# Editing a minibinder against bacterial dihydrofolate reductase

The target was a bacterial dihydrofolate reductase: MPLSLIAAVSDNNCIGKKGRLPWHIPEDMQHFRDLTLGKPVLMGRKTWESIPDKFRPLPQRTNMVITRQADYPAPGGVERYAAIDEAIAAHPDEEIMIIGGADIYRQTIDRADRLYITHVHQIVDGDAFFPEINPQQWEPTERESRGNFEFVTYARI

The starting design was an 85-residue minibinder: SLLFPEMNVDDYIELLEFIKKEFPERAEEAEKIIELLKKDKKKLGGKEPPSEETKEAVYKLMGEYGPASIVALDKMEEIVKRKNQ

In silico complex, binder last:
Amino acid sequence: MPLSLIAAVSDNNCIGKKGRLPWHIPEDMQHFRDLTLGKPVLMGRKTWESIPDKFRPLPQRTNMVITRQADYPAPGGVERYAAIDEAIAAHPDEEIMIIGGADIYRQTIDRADRLYITHVHQIVDGDAFFPEINPQQWEPTERESRGNFEFVTYARI
Amino acid sequence: SLLFPEMNVDDYIELLEFIKKEFPERAEEAEKIIELLKKDKKKLGGKEPPSEETKEAVYKLMGEYGPASIVALDKMEEIVKRKNQ
Repeated sequence: MPLSLIAAVSDNNCIGKKGRLPWHIPEDMQHFRDLTLGKPVLMGRKTWESIPDKFRPLPQRTNMVITRQADYPAPGGVERYAAIDEAIAAHPDEEIMIIGGADIYRQTIDRADRLYITHVHQIVDGDAFFPEINPQQWEPTERESRGNFEFVTYARI
Repeated sequence: SLLFPEMNVDDYIELLEFIKKEFPERAEEAEKIIELLKKDKKKLGGKEPPSEETKEAVYKLMGEYGPASIVALDKMEEIVKRKNQ
């Protein structure tokens, strides 16, 4: 089953500022909801902790959190793994959706099968970045322009 | 690109009261939008669609929470499903 990254990324590769998105795009909120619904979502501890406590785990999705802290407290139903390989091995028959943050994207992009990228056509002064999408490794297979942003699905060459 | 086009002014008030409760750090912003909607409700009735500017303000507020915006979208879907019953 594919390993997939999903992110909204500015023209300068920014994905966030101070733990928040620097834009508001209703269609991207819906796009994220639709693509992740019913699938395992994998995130780092910082991303997990950035979700306000009463809104986590994200509903209707198996939430998986990467942390080296063996006794890290997590609500029932939330899966905790010390390493990304362990999380992937636990769900061999499912598309795993990697939802951030920057460190997890960086660790996983070279082994992923698919990228679901929302290209936000802005330059943003932020503090979290998506890794380079190398055009010699990734080809667009779907593209849906909305003017000031677009949805692009990338497959590995 | 109109999400949930069947939602009217009353529906958006319900959504914003939910947002105000669930996103307390934005309660003041949500309340400002609620007050604008209440003015429009008094003039036009609650069954009219809100202005595009009001919808944009709502989505701007929701979008600041990234993945947690799913919760607000789930509420919108709940409201619409209830109307279709």

All structures and binding effects described here were computed, not measured.

Step 1. The opening edit was G to S at position 63, and predicted binding improved. In the binder's third helix, G63 had only grazed the target's L21, H24 and M29, whereas S63 rested against H24. A small side chain probably filled space that glycine had left empty. Elsewhere, the binder's P67 picked up the target's I51, and the binder's K21 lost a backbone hydrogen bond to the target's K54. This variant became the incumbent, the best design so far and the base for the next step.

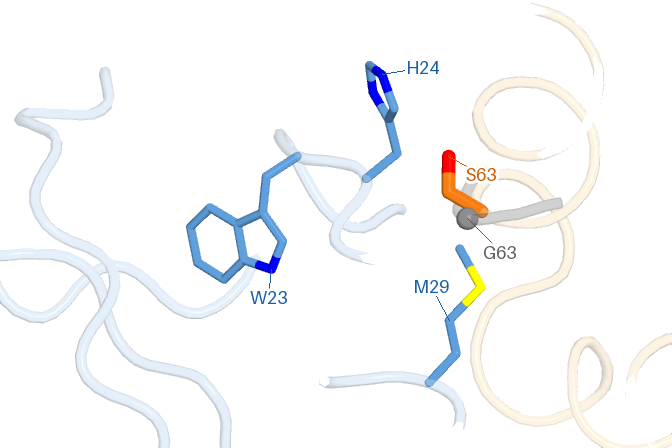
G to S at position 63 near the target's W23, H24 and M29, with the old side chain in gray, the new one in orange and target residues in blue. The close-ups each come from a single predicted structure, whose polar contacts are dashed; the text goes by what most predictions agree on, which may be fewer bonds.

Step 2. According to the structural model, L to R at position 3 together with E to R at position 77 greatly decreased binding. The binder's L3, in the N-terminal loop, had lain against the target's P26 and Q30, and E77, in the fourth helix, had formed a salt bridge with the target's R33. The variant could not be placed reliably, so its contacts were unknown. Losing a nonpolar contact and setting a positive charge opposite R33 were both plausible costs. Neither edit was kept.

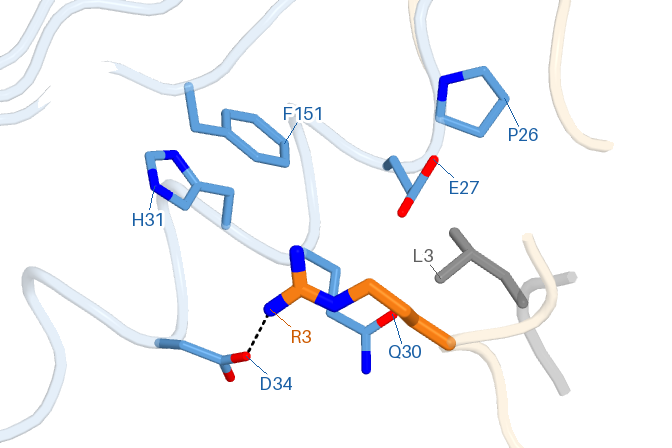
L to R at position 3, with target residues including P26, E27 and Q30.

Step 3. With P to L at position 67 and S to A at position 69, the binder was predicted to be far looser than the incumbent. Both positions lay in the fourth helix, where P67 had touched the target's hydrophobic F32, I51 and L58, and S69 had touched M29. The model gave no dependable arrangement for the new complex, so the loss could not be traced to either edit. The incumbent stayed.

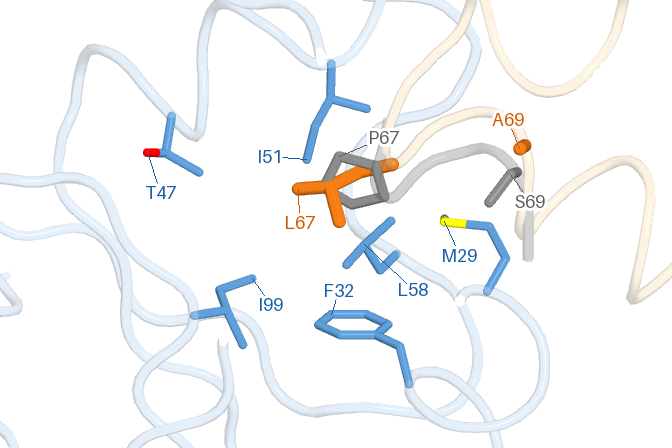
P to L at position 67 and S to A at position 69, with target residues including M29, F32, I51 and L58.

Step 4. The variant with Y to K at position 59, L to H at position 73 and D to Q at position 74 lost much of its predicted affinity. The binder's Y59, in the third helix, had leaned on the target's P26. In the fourth helix, L73 had covered the target's M29 and R33, and D74 had paired with the charge of R33. The variant's position on the target was uncertain, but giving up nonpolar surface and a salt bridge together was a likely cause. It was dropped.

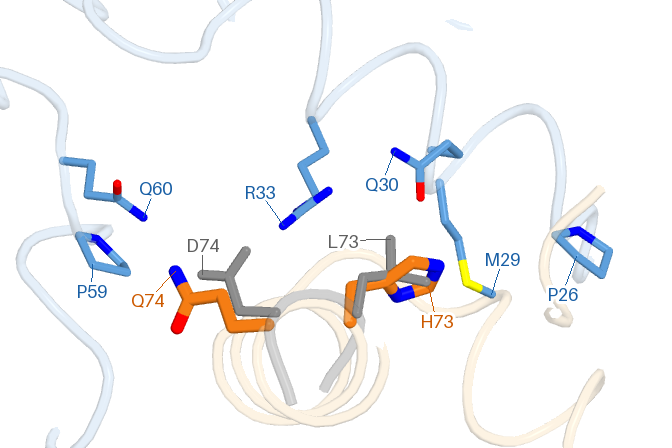
L to H at position 73 and D to Q at position 74, laid onto the earlier design's pose near the target's M29, Q30 and R33.

Step 5. The edit S to R at position 63 was rated by the model as strongly affinity-lowering. Serine had fitted against the target's H24, but with arginine no convincing complex emerged. Since this edit came alone, the loss belonged to it. Read alongside step 1, it suggested room for slightly more than glycine, though not for a long, charged side chain. S63 was retained.

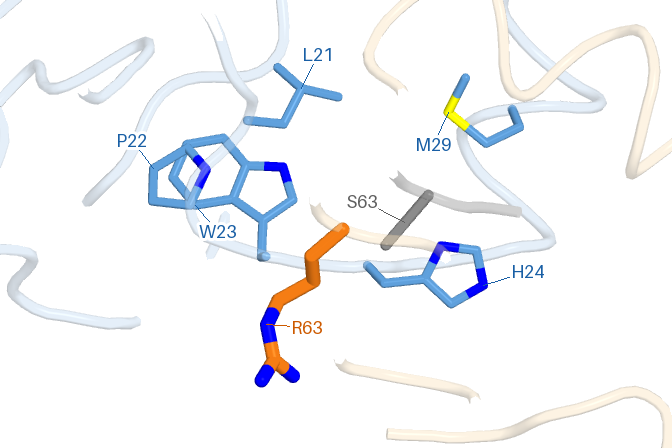
S to R at position 63, with target residues including L21, W23, H24 and M29.

Step 6. Next came L to M at position 16, and computed binding improved. This position in the binder's first helix made no lasting contact with the target as either residue, so the contacts did not explain the gain. Flexible methionine might have settled differently within the binder itself. M16 joined S63 in the incumbent.

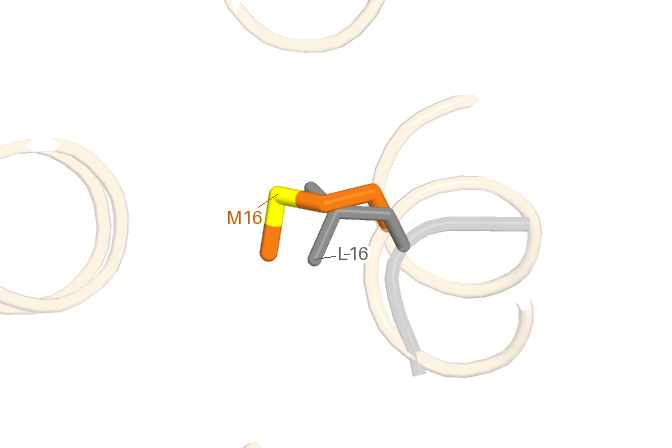
L to M at position 16, with no target residue close enough to be drawn.

Step 7. In the structural model, R to H at position 26 combined with G to K at position 66 sharply decreased binding. The binder's R26, in the second helix, had sat near the like charge of the target's R20, so replacing it could have eased a repulsion. G66, in the loop before the fourth helix, had made no persistent target contact. The variant had no trustworthy placement. Glycine permits backbone turns that other residues resist, and the loop may have needed one, but the edits were not separated. Both were discarded.

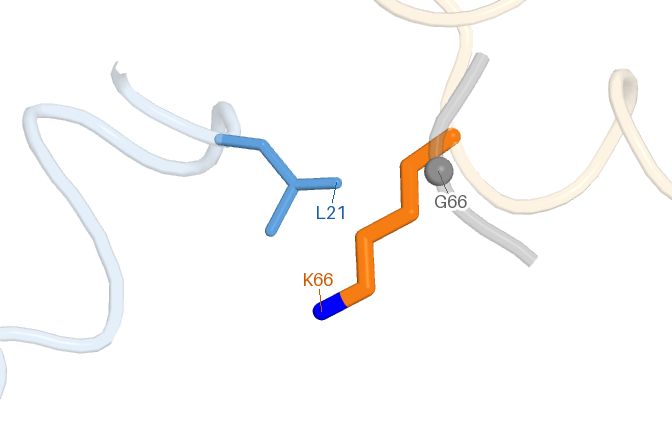
G to K at position 66, near the target's L21.

Step 8. With S to D at position 69 and I to L at position 70, the binder was expected to be much looser than the incumbent. S69 had touched the target's M29, while I70 had nestled among its F32, R33, L58 and P59. How the variant would sit remained unresolved. A negative charge beside methionine could have been costly, as could leucine's different branching in a close-fitting site. The incumbent was unchanged.

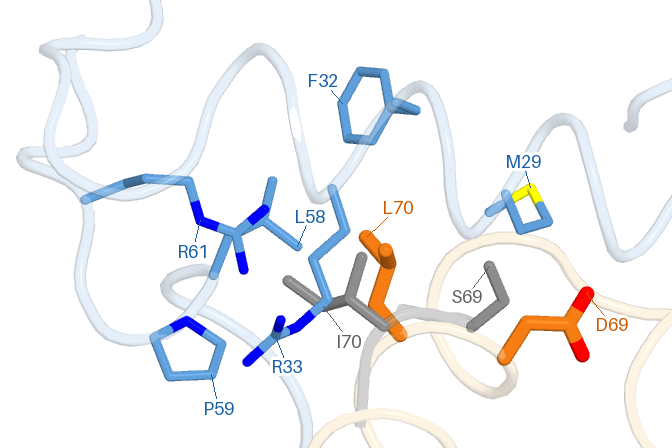
S to D at position 69 and I to L at position 70, with target residues including M29, F32, L58 and P59.

Step 9. The variant with Y to M at position 65, S to N at position 69 and K to Y at position 75 gained predicted affinity. Position 65, in the third helix, and position 75, in the fourth, had no stable target contact before or after. N69 touched the target's M29 just as serine had, and the binder's S63 gained a hydrogen bond to the backbone of the target's W23. That bond may have contributed, although no single edit could be credited. All three were carried forward.

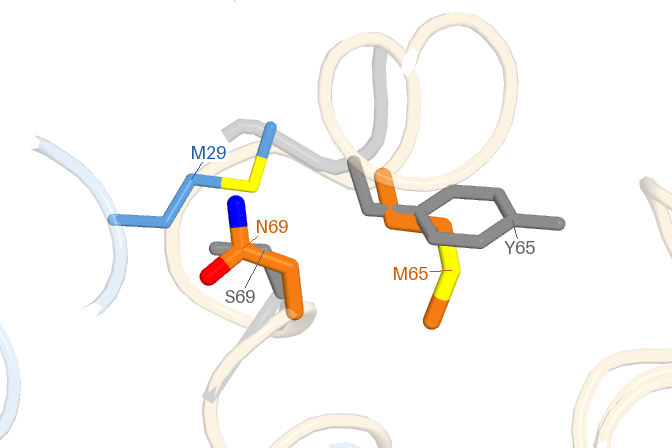
S to N at position 69 and Y to M at position 65, with the target's M29.

Step 10. The model classed P to D at position 5 plus P to L at position 67 as strongly affinity-enhancing. In the incumbent, P67 had touched the target's F32 and L58. L67 kept these and also reached I51, a natural fit for a larger hydrophobic side chain. Position 5 made no regular target contact as either residue, yet contacts shifted along its loop. The binder's S1 gained a backbone hydrogen bond to the target's Q30, and L2 settled against P26 and E27. Meanwhile, the binder's L3, E56 and I70 lost contact with the target's P26, H24 and R33, respectively. L67 had also appeared in the poorly ranked variant of step 3, so its value may have depended on the accompanying residues. Both edits entered the incumbent.

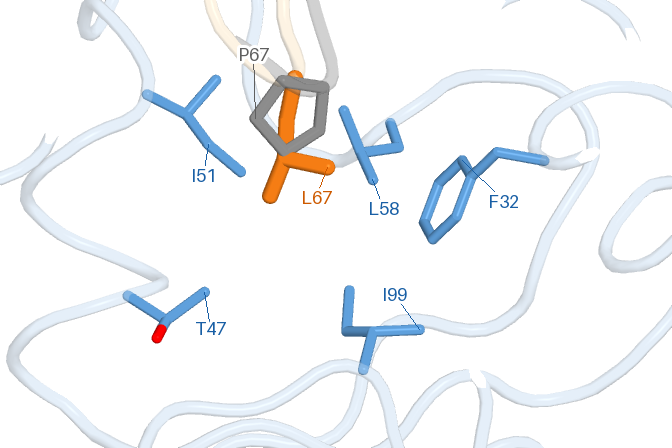
P to L at position 67, with target residues including F32, I51 and L58.

Step 11. This step paired L to K at position 3 with L to K at position 73, and predicted binding worsened greatly. The binder's L3 had rested on the target's Q30 and hydrogen-bonded to it through the backbone, while L73 had spanned M29 and R33. The model could not settle on a complex. Both edits exchanged a hydrophobic side chain for a charged one, and K73 would probably have faced repulsion from R33. The leucines stayed.

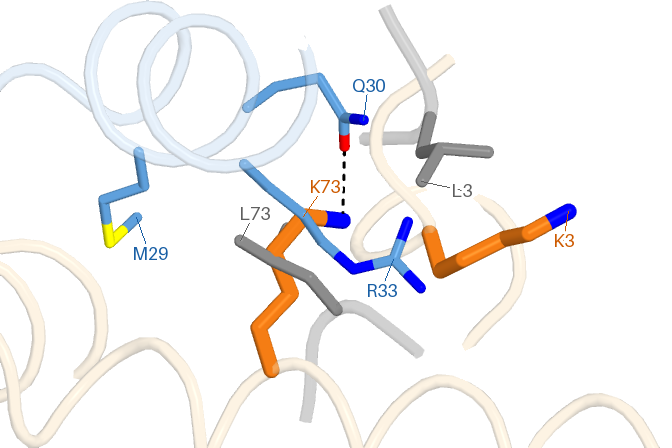
L to K at positions 3 and 73, with the target's M29, Q30 and R33.

Step 12. According to the model, L to N at position 3, I to E at position 70 and L to Q at position 73 together greatly decreased binding. N3 kept the backbone hydrogen bond to the target's Q30 but no longer lay against it. E70 formed salt bridges with the target's R33 and R61 and stayed against F32 and L58, though it left P59. Q73 preserved leucine's contacts and added a hydrogen bond to the backbone of M29, while the binder's N69 lost touch with M29. The new polar bonds probably did not repay the cost of taking polar groups out of water and putting them against hydrophobic residues. The variant was set aside.

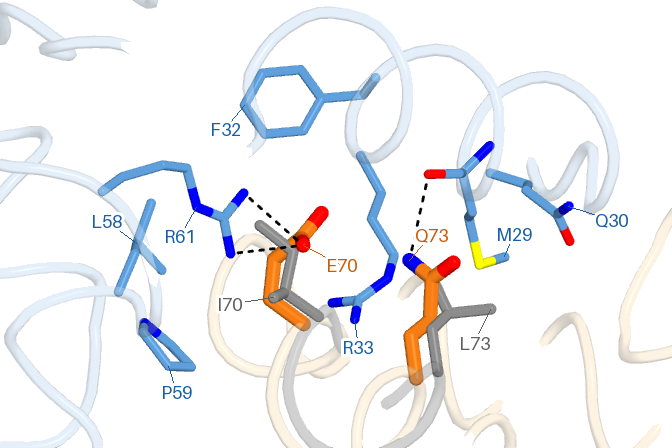
I to E at position 70 and L to Q at position 73, with target residues including M29, F32, R33 and R61.

Step 13. With E to N at position 56, Y to E at position 59 and N to I at position 69, the binder was predicted to be far looser than the incumbent. The edited positions kept their target partners: 56 still brushed H24, 59 still met P26 and 69 still met M29. Elsewhere, the binder's F4 gained the target's M29 and L67 gained I99, but M62 lost M29 and S63 lost its hydrogen bond to W23. Those losses may have mattered, and glutamate was probably a poorer partner for proline than an aromatic ring. None of the edits was kept.

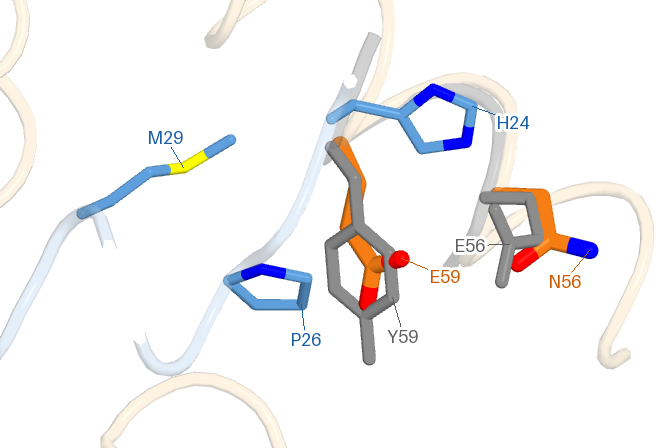
Y to E at position 59 and E to N at position 56, with the target's H24, P26 and M29.

Step 14. The variant with L to H at position 3 and K to G at position 60 lost a large share of its computed affinity. H3 reproduced leucine's contacts with the target's Q30. In the third helix, K60 had lain along the target's H24, which G60 scarcely reached. The binder's N69 lost M29, while its E22 and D74 gained hydrogen bonds to the target's K54 and Q60, and I70 regained R33. These mixed changes did not fully explain the drop, though glycine both removed a side chain and may have loosened the helix. The incumbent stood.

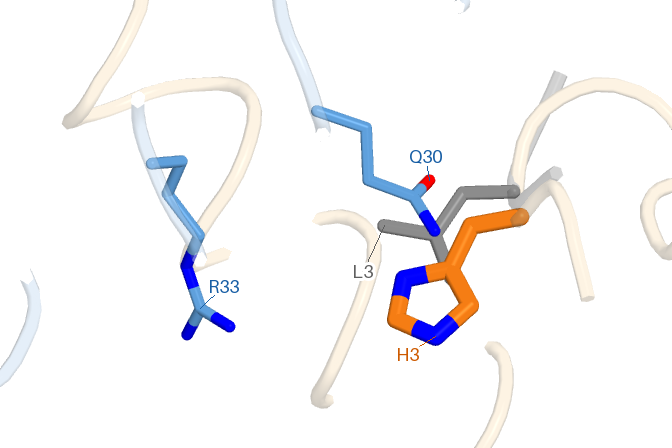
L to H at position 3, with the target's Q30 and R33.

Step 15. The edit F to P at position 4 was predicted to be strongly affinity-lowering. The binder's F4 had pressed against the target's P26, whereas P4 only skimmed P26 and Q30. The neighboring L2 also lost P26, although the binder's E56 regained the target's H24. Proline probably removed useful aromatic surface and constrained the loop in a less suitable shape. F4 was retained.

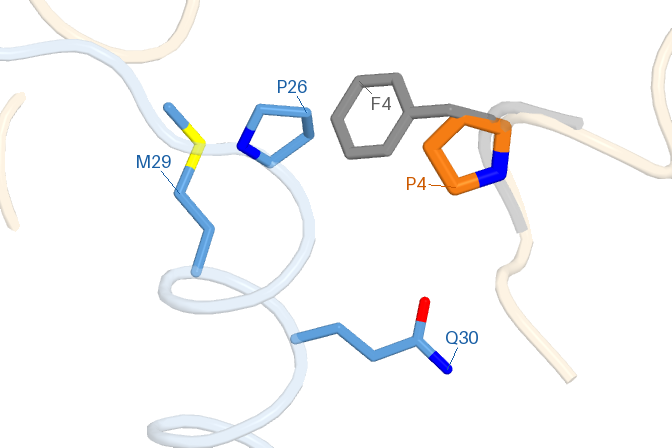
F to P at position 4, with the target's P26, M29 and Q30.

The best design overall came from step 10 and ranked far above the start, with a confidently predicted interface. It carried D5, M16, S63, M65, L67, N69 and Y75.

Its sequence was: SLLFDEMNVDDYIELMEFIKKEFPERAEEAEKIIELLKKDKKKLGGKEPPSEETKEAVYKLMSEMGLANIVALDYMEEIVKRKNQ

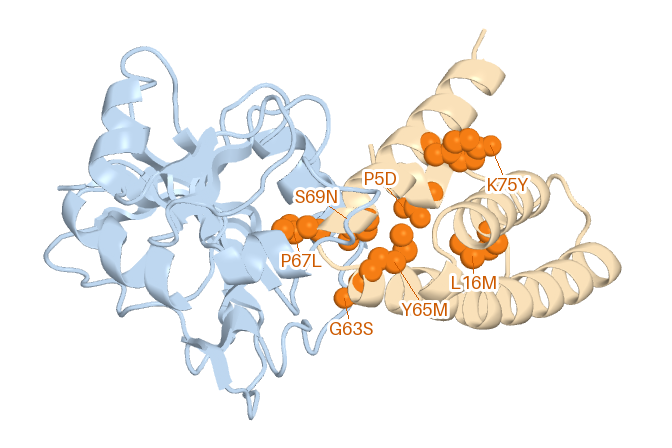
The final complex, with the target in pale blue, the binder in pale orange and the side chains that differ from the start as orange spheres.

The predictions favored a hydrophobic face on the binder's fourth helix. L67 and I70 covered the target's patch of F32, I51, L58 and P59, and L73 lay across M29 and R33. The binder's F23, A68 and V71 met the target's F55, while M62 and a neutral, polar N69 met M29. Around this center, the acidic D74 and E77 paired with the target's R33, and E22 with its K54.

Along the target's stretch from W23 to Q30, the predictions favored a small hydrogen-bonding serine at binder position 63, a long side chain such as K60 against H24, and aromatic F4 and Y59 against P26. The binder's L2 and L3 completed the contact around Q30.

The clearest things to avoid, each tested alone, were arginine at binder position 63 and proline at position 4. The predictions also disfavored variants with polar or charged residues at positions 3, 59, 70 or 73, or without the acids facing R33, though those edits always came in combination. Extra salt bridges and hydrogen bonds did not rescue a variant that had given up hydrophobic side chains.